# A nanobody against a cytochrome c domain-containing protein

The nanobody covers a patch of helices and loop on this cytochrome c domain-containing protein, where hydrophobic side chains lie among polar and charged ones. All structures and changes in binding described here come from computation, with no measurement behind them.

Target: MKTITKYLCVFLFILFTSNEILAQESTWKAPESANDLKNPFSGNTLAANKGKMIFRQTCVLCHGMKGDGTGGGGVSLNPKPANFLSKRVKDESDGALFWKMSQGNPPMASYKDIFSEDQRWQLVTYIRVLENQQ

Starting nanobody: QVQLVESGGGLVQAGDSLRLSCAASGRTFSIVVMGWFRQAPGKERERVASILVDVGSADYADSVKGRFTISRDNAKRTLYLQMNTLKPEDTAVYYCAALTALGRLYWGQGTQVTVSS

Backbone model:
Amino acid sequence: MKTITKYLCVFLFILFTSNEILAQESTWKAPESANDLKNPFSGNTLAANKGKMIFRQTCVLCHGMKGDGTGGGGVSLNPKPANFLSKRVKDESDGALFWKMSQGNPPMASYKDIFSEDQRWQLVTYIRVLENQQ
Amino acid sequence: QVQLVESGGGLVQAGDSLRLSCAASGRTFSIVVMGWFRQAPGKERERVASILVDVGSADYADSVKGRFTISRDNAKRTLYLQMNTLKPEDTAVYYCAALTALGRLYWGQGTQVTVSS
């Protein structure tokens, strides 16, 4: 009787910790149609440098200087700012990233008004540079 | 917690110049981008120009490049739009906007610019 209860408590604790980890992950997904949006600046160093300038001003507070989601302004956010270096983000298309920053999803803002299409693509292009700098 | 007040609009003739001002107050230390937008009757609001506050880099809509200049006086916390060679198609309500580092976008109430032919 007591031995079964002991294993039940340990088993429930493991389930609790697993659920807490899963509950912290972002569920935000771009529509499949966003994958059809093509980055006109893919691999363009000049566009990446323009994206870096914008990123340092407007993204680093939450996403961190390296884009790893550890910026001090993101500490209290739920969901946490994305880690652009993660497999999940690396596997998203450029179009999905462009769509996400254009649309926003609180606490992340919509940037389609304040940034031109070119500026949003320049940001995506810089995010790919961050991913490659390992 | 950011307030924006535009001024300097008015009625002018084609070819004239105007200078718009936008005074920012409140918690302005967190502002990272400022911009000018306009909305003509029956049209959606469009971005005219924006500026990155720290480095001063500006971006312009194609329709105003070479005619309009955005600038900011950081000490006075004032955004400017110098509008030269005005055309009737520049007629709109002009709005100031400010983006904070946490992604909050604030708007002014707008100032009317009317350009007669």

Numbering is sequential along each chain, rather than by an antibody scheme. The target's helices contribute M53, I54, Q57, T58, L61, C62, G73 and Q119, while a loop supplies A109, S110, Y111 and D113 to S116. The binder meets them with all three CDR loops and with framework residues F37 and R47.

Each mutant is built on and compared with the reference, the best design so far, which is initially the starting nanobody.

## D54P and A101L

What happens when D54P in CDR2 is paired with A101L in CDR3? Predicted affinity falls sharply. In the reference, D54 lies against target Q57 and hydrogen-bonds to it through its backbone, while A101 rests on target L61. The mutant has no reliable pose. Proline restricts the backbone and lacks an amide hydrogen, and leucine needs more room than alanine, so either could be responsible.

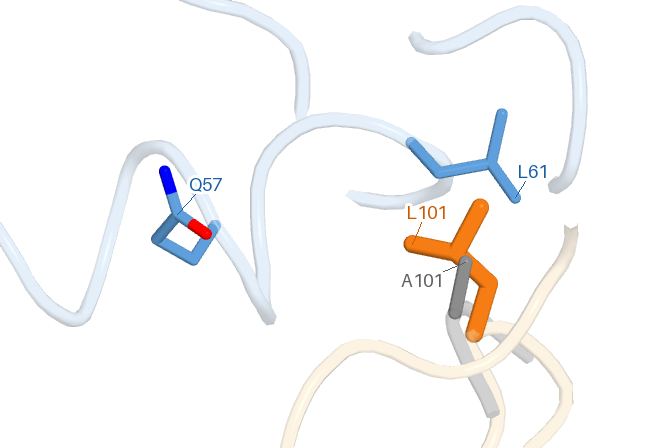
A101L near target Q57 and L61, with the mutant laid onto the earlier pose, the old side chain gray, the new one orange and target residues blue. Throughout, dashed lines are the polar contacts of just the one model drawn; the discussion ignores those that don't recur across predictions.

## G103I

How does G103I in CDR3 fare? It ranks far worse. G103 only grazes target A109 and Y111, yet with isoleucine the complex cannot be modelled with confidence. Glycine may be needed for the tight space or for a backbone shape that a branched residue resists.

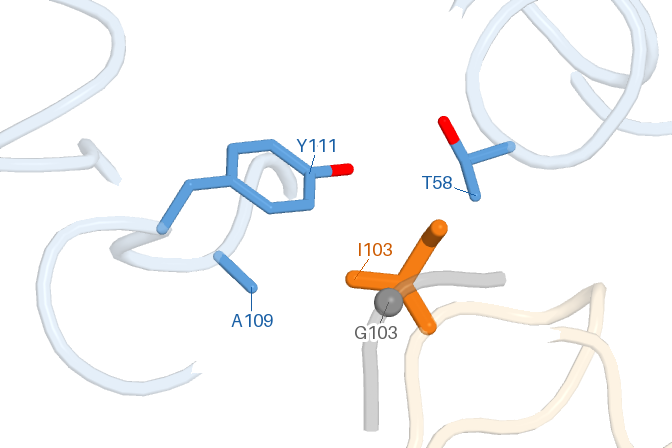
G103I with target T58, A109 and Y111.

## V32Y and A101M

What follows from V32Y in CDR1 together with A101M in CDR3? The mutant is expected to be a much weaker binder. V32 sits against target T58 and A101 against target L61, but no dependable pose emerges once both are enlarged. Crowding is plausible, though it cannot be assigned to either position.

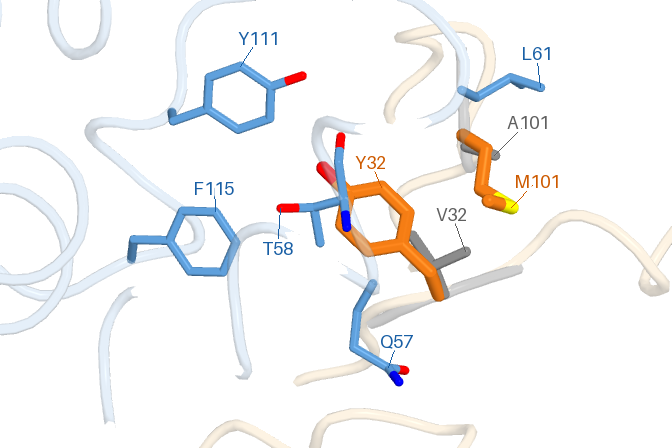
V32Y and A101M laid onto the earlier pose, with target Q57, T58, L61, Y111 and F115.

## V32A and D54E

How do V32A in CDR1 and D54E in CDR2 compare with the reference? Together they outperform it in silico, and both are carried forward. Where valine presses on target T58, alanine just brushes Q57 and T58. E54 retains aspartate's packing and backbone hydrogen bond with target Q57, while binder V55 loses touch with target M53.

The contacts do not explain the gain. A smaller neighbor or a longer acidic side chain might settle better beside Q57, but neither substitution is tested alone.

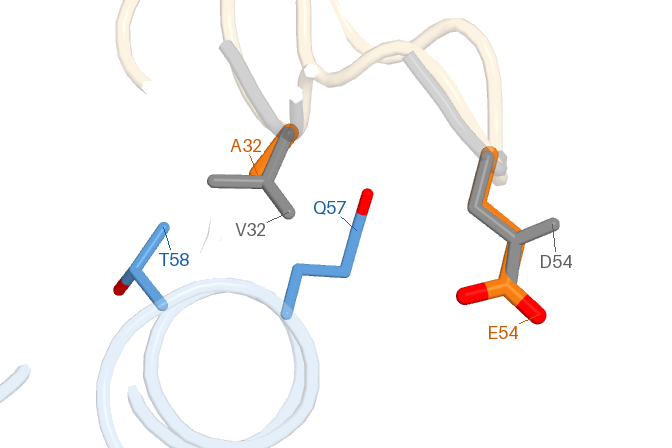
D54E and V32A beside target Q57 and T58.

## V33P

What does V33P do in CDR1? It is predicted to be strongly deleterious. Valine packs against target I114 and F115, whereas proline reaches only F115. Binder E54 also loses its backbone hydrogen bond to target Q57, suggesting that proline disturbs the fit beyond its own hydrophobic contact.

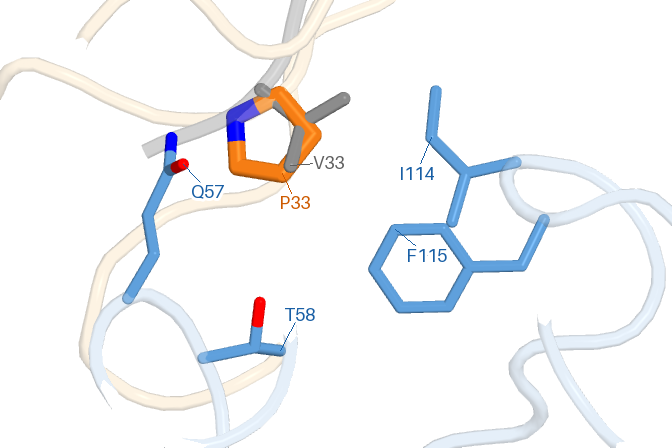
V33P with target Q57, T58, I114 and F115.

## D59S

What is the effect of D59S in CDR2? Predicted affinity drops steeply. Aspartate lies against target Q119, but the shorter, neutral serine hardly reaches Q119 or S116. Binder R47 also parts from target I114. Aspartate's reach or charge probably helps seat this edge of the interface.

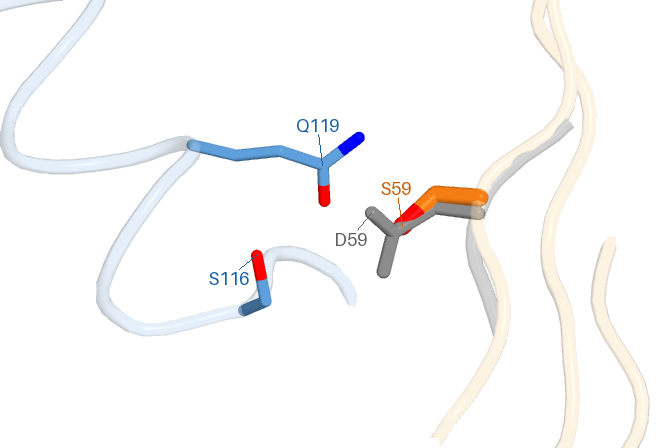
D59S near target S116 and Q119.

## A32N

Where does A32N in CDR1 rank? It ranks worse than the reference. Asparagine replaces alanine's faint contacts with a hydrogen bond to the backbone of target Q57. However, binder E54 loses both its packing and its backbone hydrogen bond with that residue. The new bond appears not to repay the disturbance.

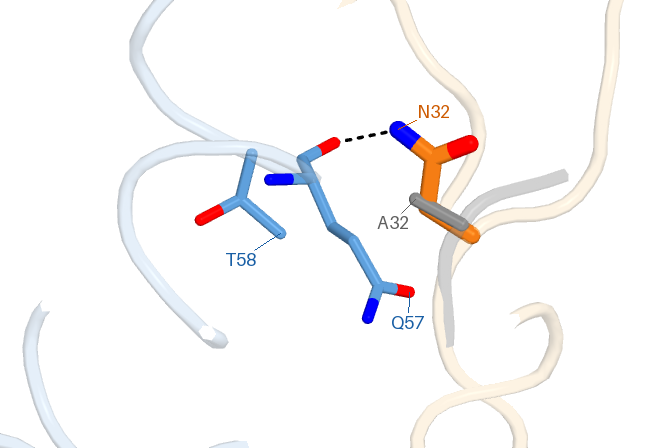
A32N beside target Q57 and T58.

## L105K

How does the binder respond to L105K in CDR3? Predicted affinity rises, and the mutant becomes the reference. Leucine only skims target D113 and I114. Lysine forms a salt bridge with D113, hydrogen-bonds to the backbone of target S110 and packs against I114, although binder R47 loses its own I114 contact.

Lysine seems suited to this mixed surface because its hydrocarbon stem can cover a nonpolar residue while its charged tip reaches polar partners.

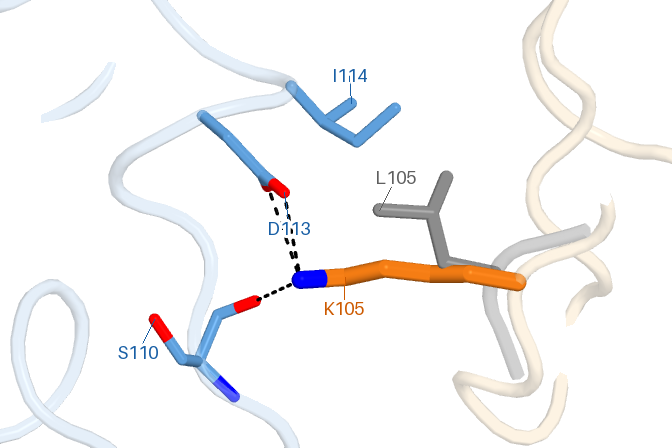
L105K with target S110, D113 and I114.

## L102I

Does L102I in CDR3 change the ranking? It is predicted to be neutral, so leucine stays. Leucine touches target L61 and G73, while its isomer keeps only L61. The G73 contact apparently adds little.

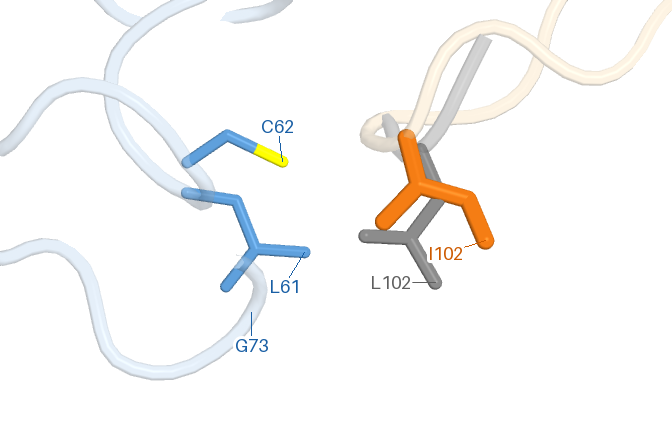
L102I near target L61, C62 and G73.

## L99N

What comes of L99N in CDR3? Predicted affinity is about the same, and the substitution is not kept. Leucine packs against target Y111 and I114. The polar asparagine retains only I114, which binder R47 now touches again. That return may offset the loss, or leucine's packing may contribute little.

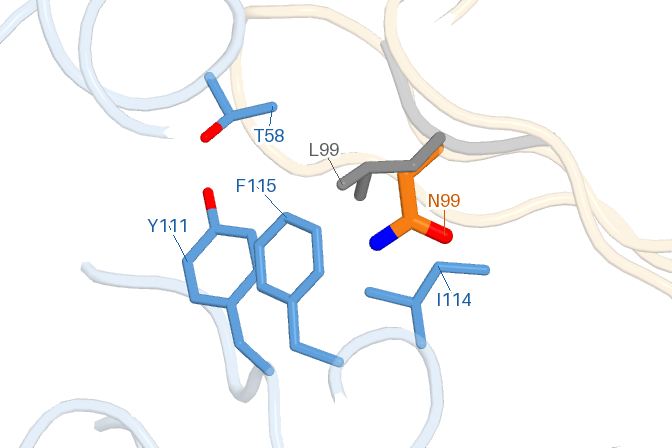
L99N with target T58, Y111, I114 and F115.

## S57P and A101Y

How does S57P in CDR2 fare alongside A101Y in CDR3? The pair underperforms by a wide margin in silico. Binder position 57 grazes target M53 as either serine or proline. A101, by now only lightly touching target Q57, T58 and L61, becomes a tyrosine that leans on Q57.

Binder E54 stops packing on Q57 and binder L52 leaves target M53, though R47 regains target I114. The bulky ring may displace CDR2, or proline may reshape it; this mutant cannot distinguish the two.

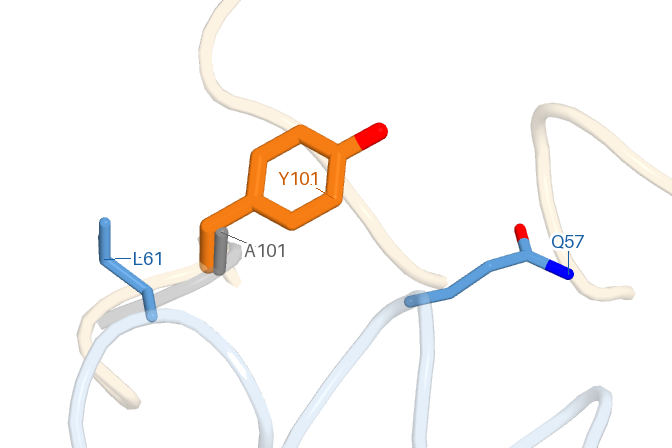
A101Y beside target Q57 and L61.

## S50T

What does S50T in CDR2 bring? The mutant is expected to be a stronger binder and takes over as the reference. Serine and threonine both have only marginal contact with target I114 and Q119, and binder L99 loses its packing on I114. These contacts leave the gain unexplained. Threonine's extra methyl group might steady the binder's own structure.

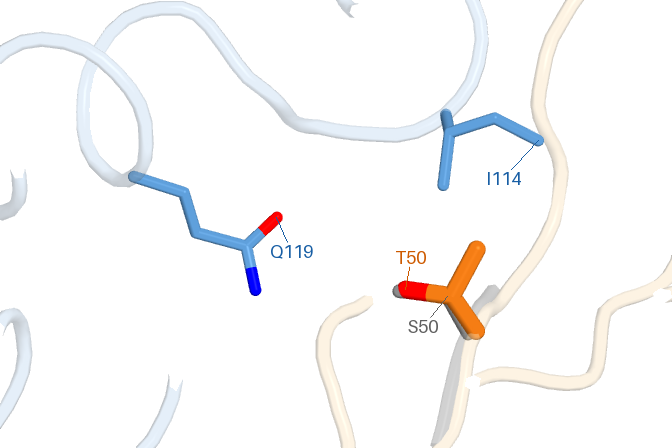
S50T near target I114 and Q119.

## A32N with T50 and K105 present

How does A32N fare on this newer background? It again underperforms in silico. A32 now packs on target Q57, and asparagine preserves that contact while hydrogen-bonding to the Q57 backbone. Binder E54 gains a hydrogen bond to Q57 too, but binder V33 loses target I114.

On both backgrounds a contact elsewhere gives way, which suggests that accommodating asparagine costs more than its hydrogen bond provides.

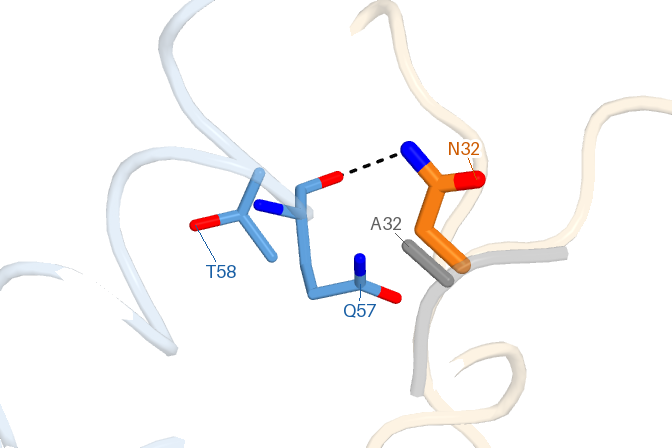
A32N on the newer background, with target Q57 and T58.

## L102V

What is the result of L102V in CDR3? The ranking is essentially unchanged, and leucine remains. Like isoleucine, valine holds on to target L61 and gives up G73. Several aliphatic shapes seem able to cover L61 adequately.

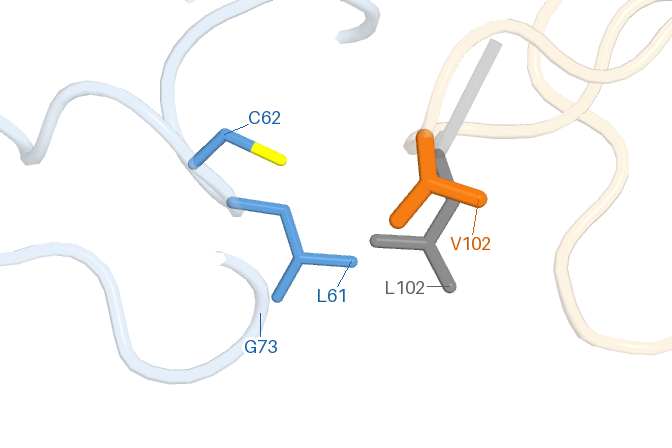
L102V near target L61, C62 and G73.

## V33P and L99P

What happens with V33P in CDR1 plus L99P in CDR3? The combination is predicted to be highly deleterious. In the reference, V33 meets target I114 and F115 and L99 meets target Y111, but the mutant yields no trustworthy pose. V33P already ranks far worse alone, so the effect of L99P remains uncertain.

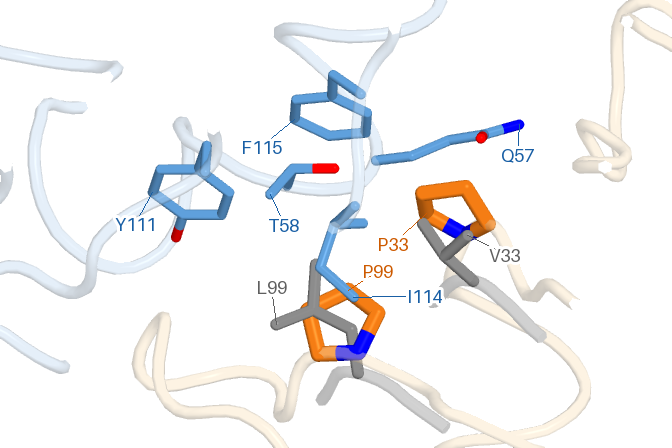
V33P and L99P with target Q57, T58, Y111, I114 and F115.

## L99W

How does L99W in CDR3 compare? Predicted affinity falls. Tryptophan trades leucine's contact with target Y111 for one with I114, and binder K105 loses its hydrogen bond to the backbone of target S110. Since asparagine also gives up Y111 yet ranks about level, the likelier cause is the large ring disturbing K105.

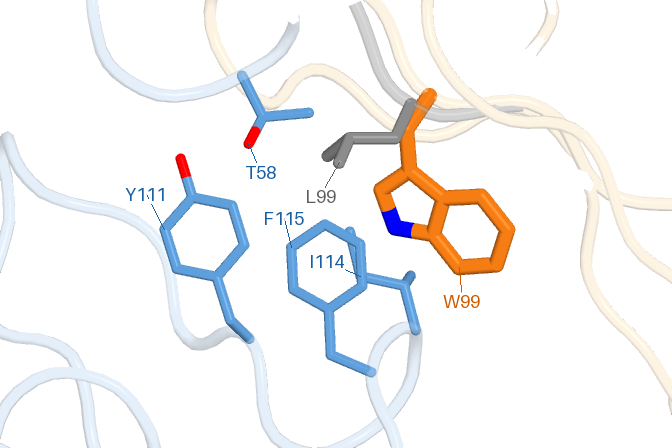
L99W with target T58, Y111, I114 and F115.

## D59G

What does D59G do in CDR2? The mutant ranks far worse. Aspartate's packing on target Q119 disappears, and glycine makes no lasting contact with the target. Serine and glycine both remove reach and negative charge, so either property could be what matters.

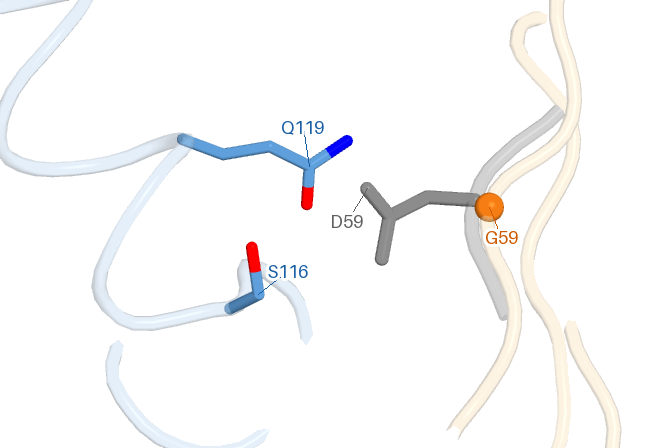
D59G near target S116 and Q119.

## The resulting design

The best design carries V32A, S50T, D54E and L105K. It ranks far better than the starting nanobody, and its interface is predicted with confidence.

Final nanobody: QVQLVESGGGLVQAGDSLRLSCAASGRTFSIAVMGWFRQAPGKERERVATILVEVGSADYADSVKGRFTISRDNAKRTLYLQMNTLKPEDTAVYYCAALTALGRKYWGQGTQVTVSS

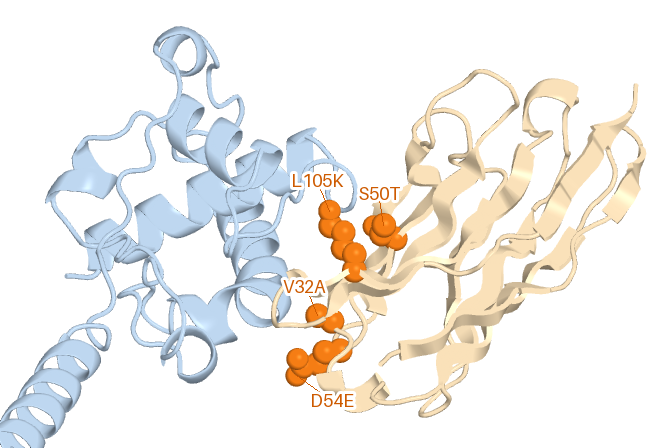
The whole final complex, with the target pale blue, the binder pale orange and side chains that differ from the start as orange spheres.

## What this target wants from a binder

Along the target's loop, the predictions favor hydrophobic packing with a well-placed positive charge. Binder V33 covers target I114 and F115, F37 lies against D113 and I114, and R47 meets S116. Lysine at binder position 105 pairs with target D113 while engaging S110 and I114.

On the helices, binder L52 covers target M53 and I54. Beside target Q57, the predictions favor a small alanine at binder position 32 with glutamate at 54, a combination whose benefit is seen only jointly. They also favor aspartate at 59 against target Q119, and threonine over serine at 50. Binder position 102 accepts leucine, isoleucine or valine against target L61, and position 99 tolerates leucine or asparagine.

The predictions disfavor proline at binder position 33, asparagine at 32, serine or glycine at 59, tryptophan at 99 and isoleucine in place of G103. Larger residues at 101, tyrosine at 32 and prolines at 54, 57 or 99 also warrant caution, although each appears only in a double mutant.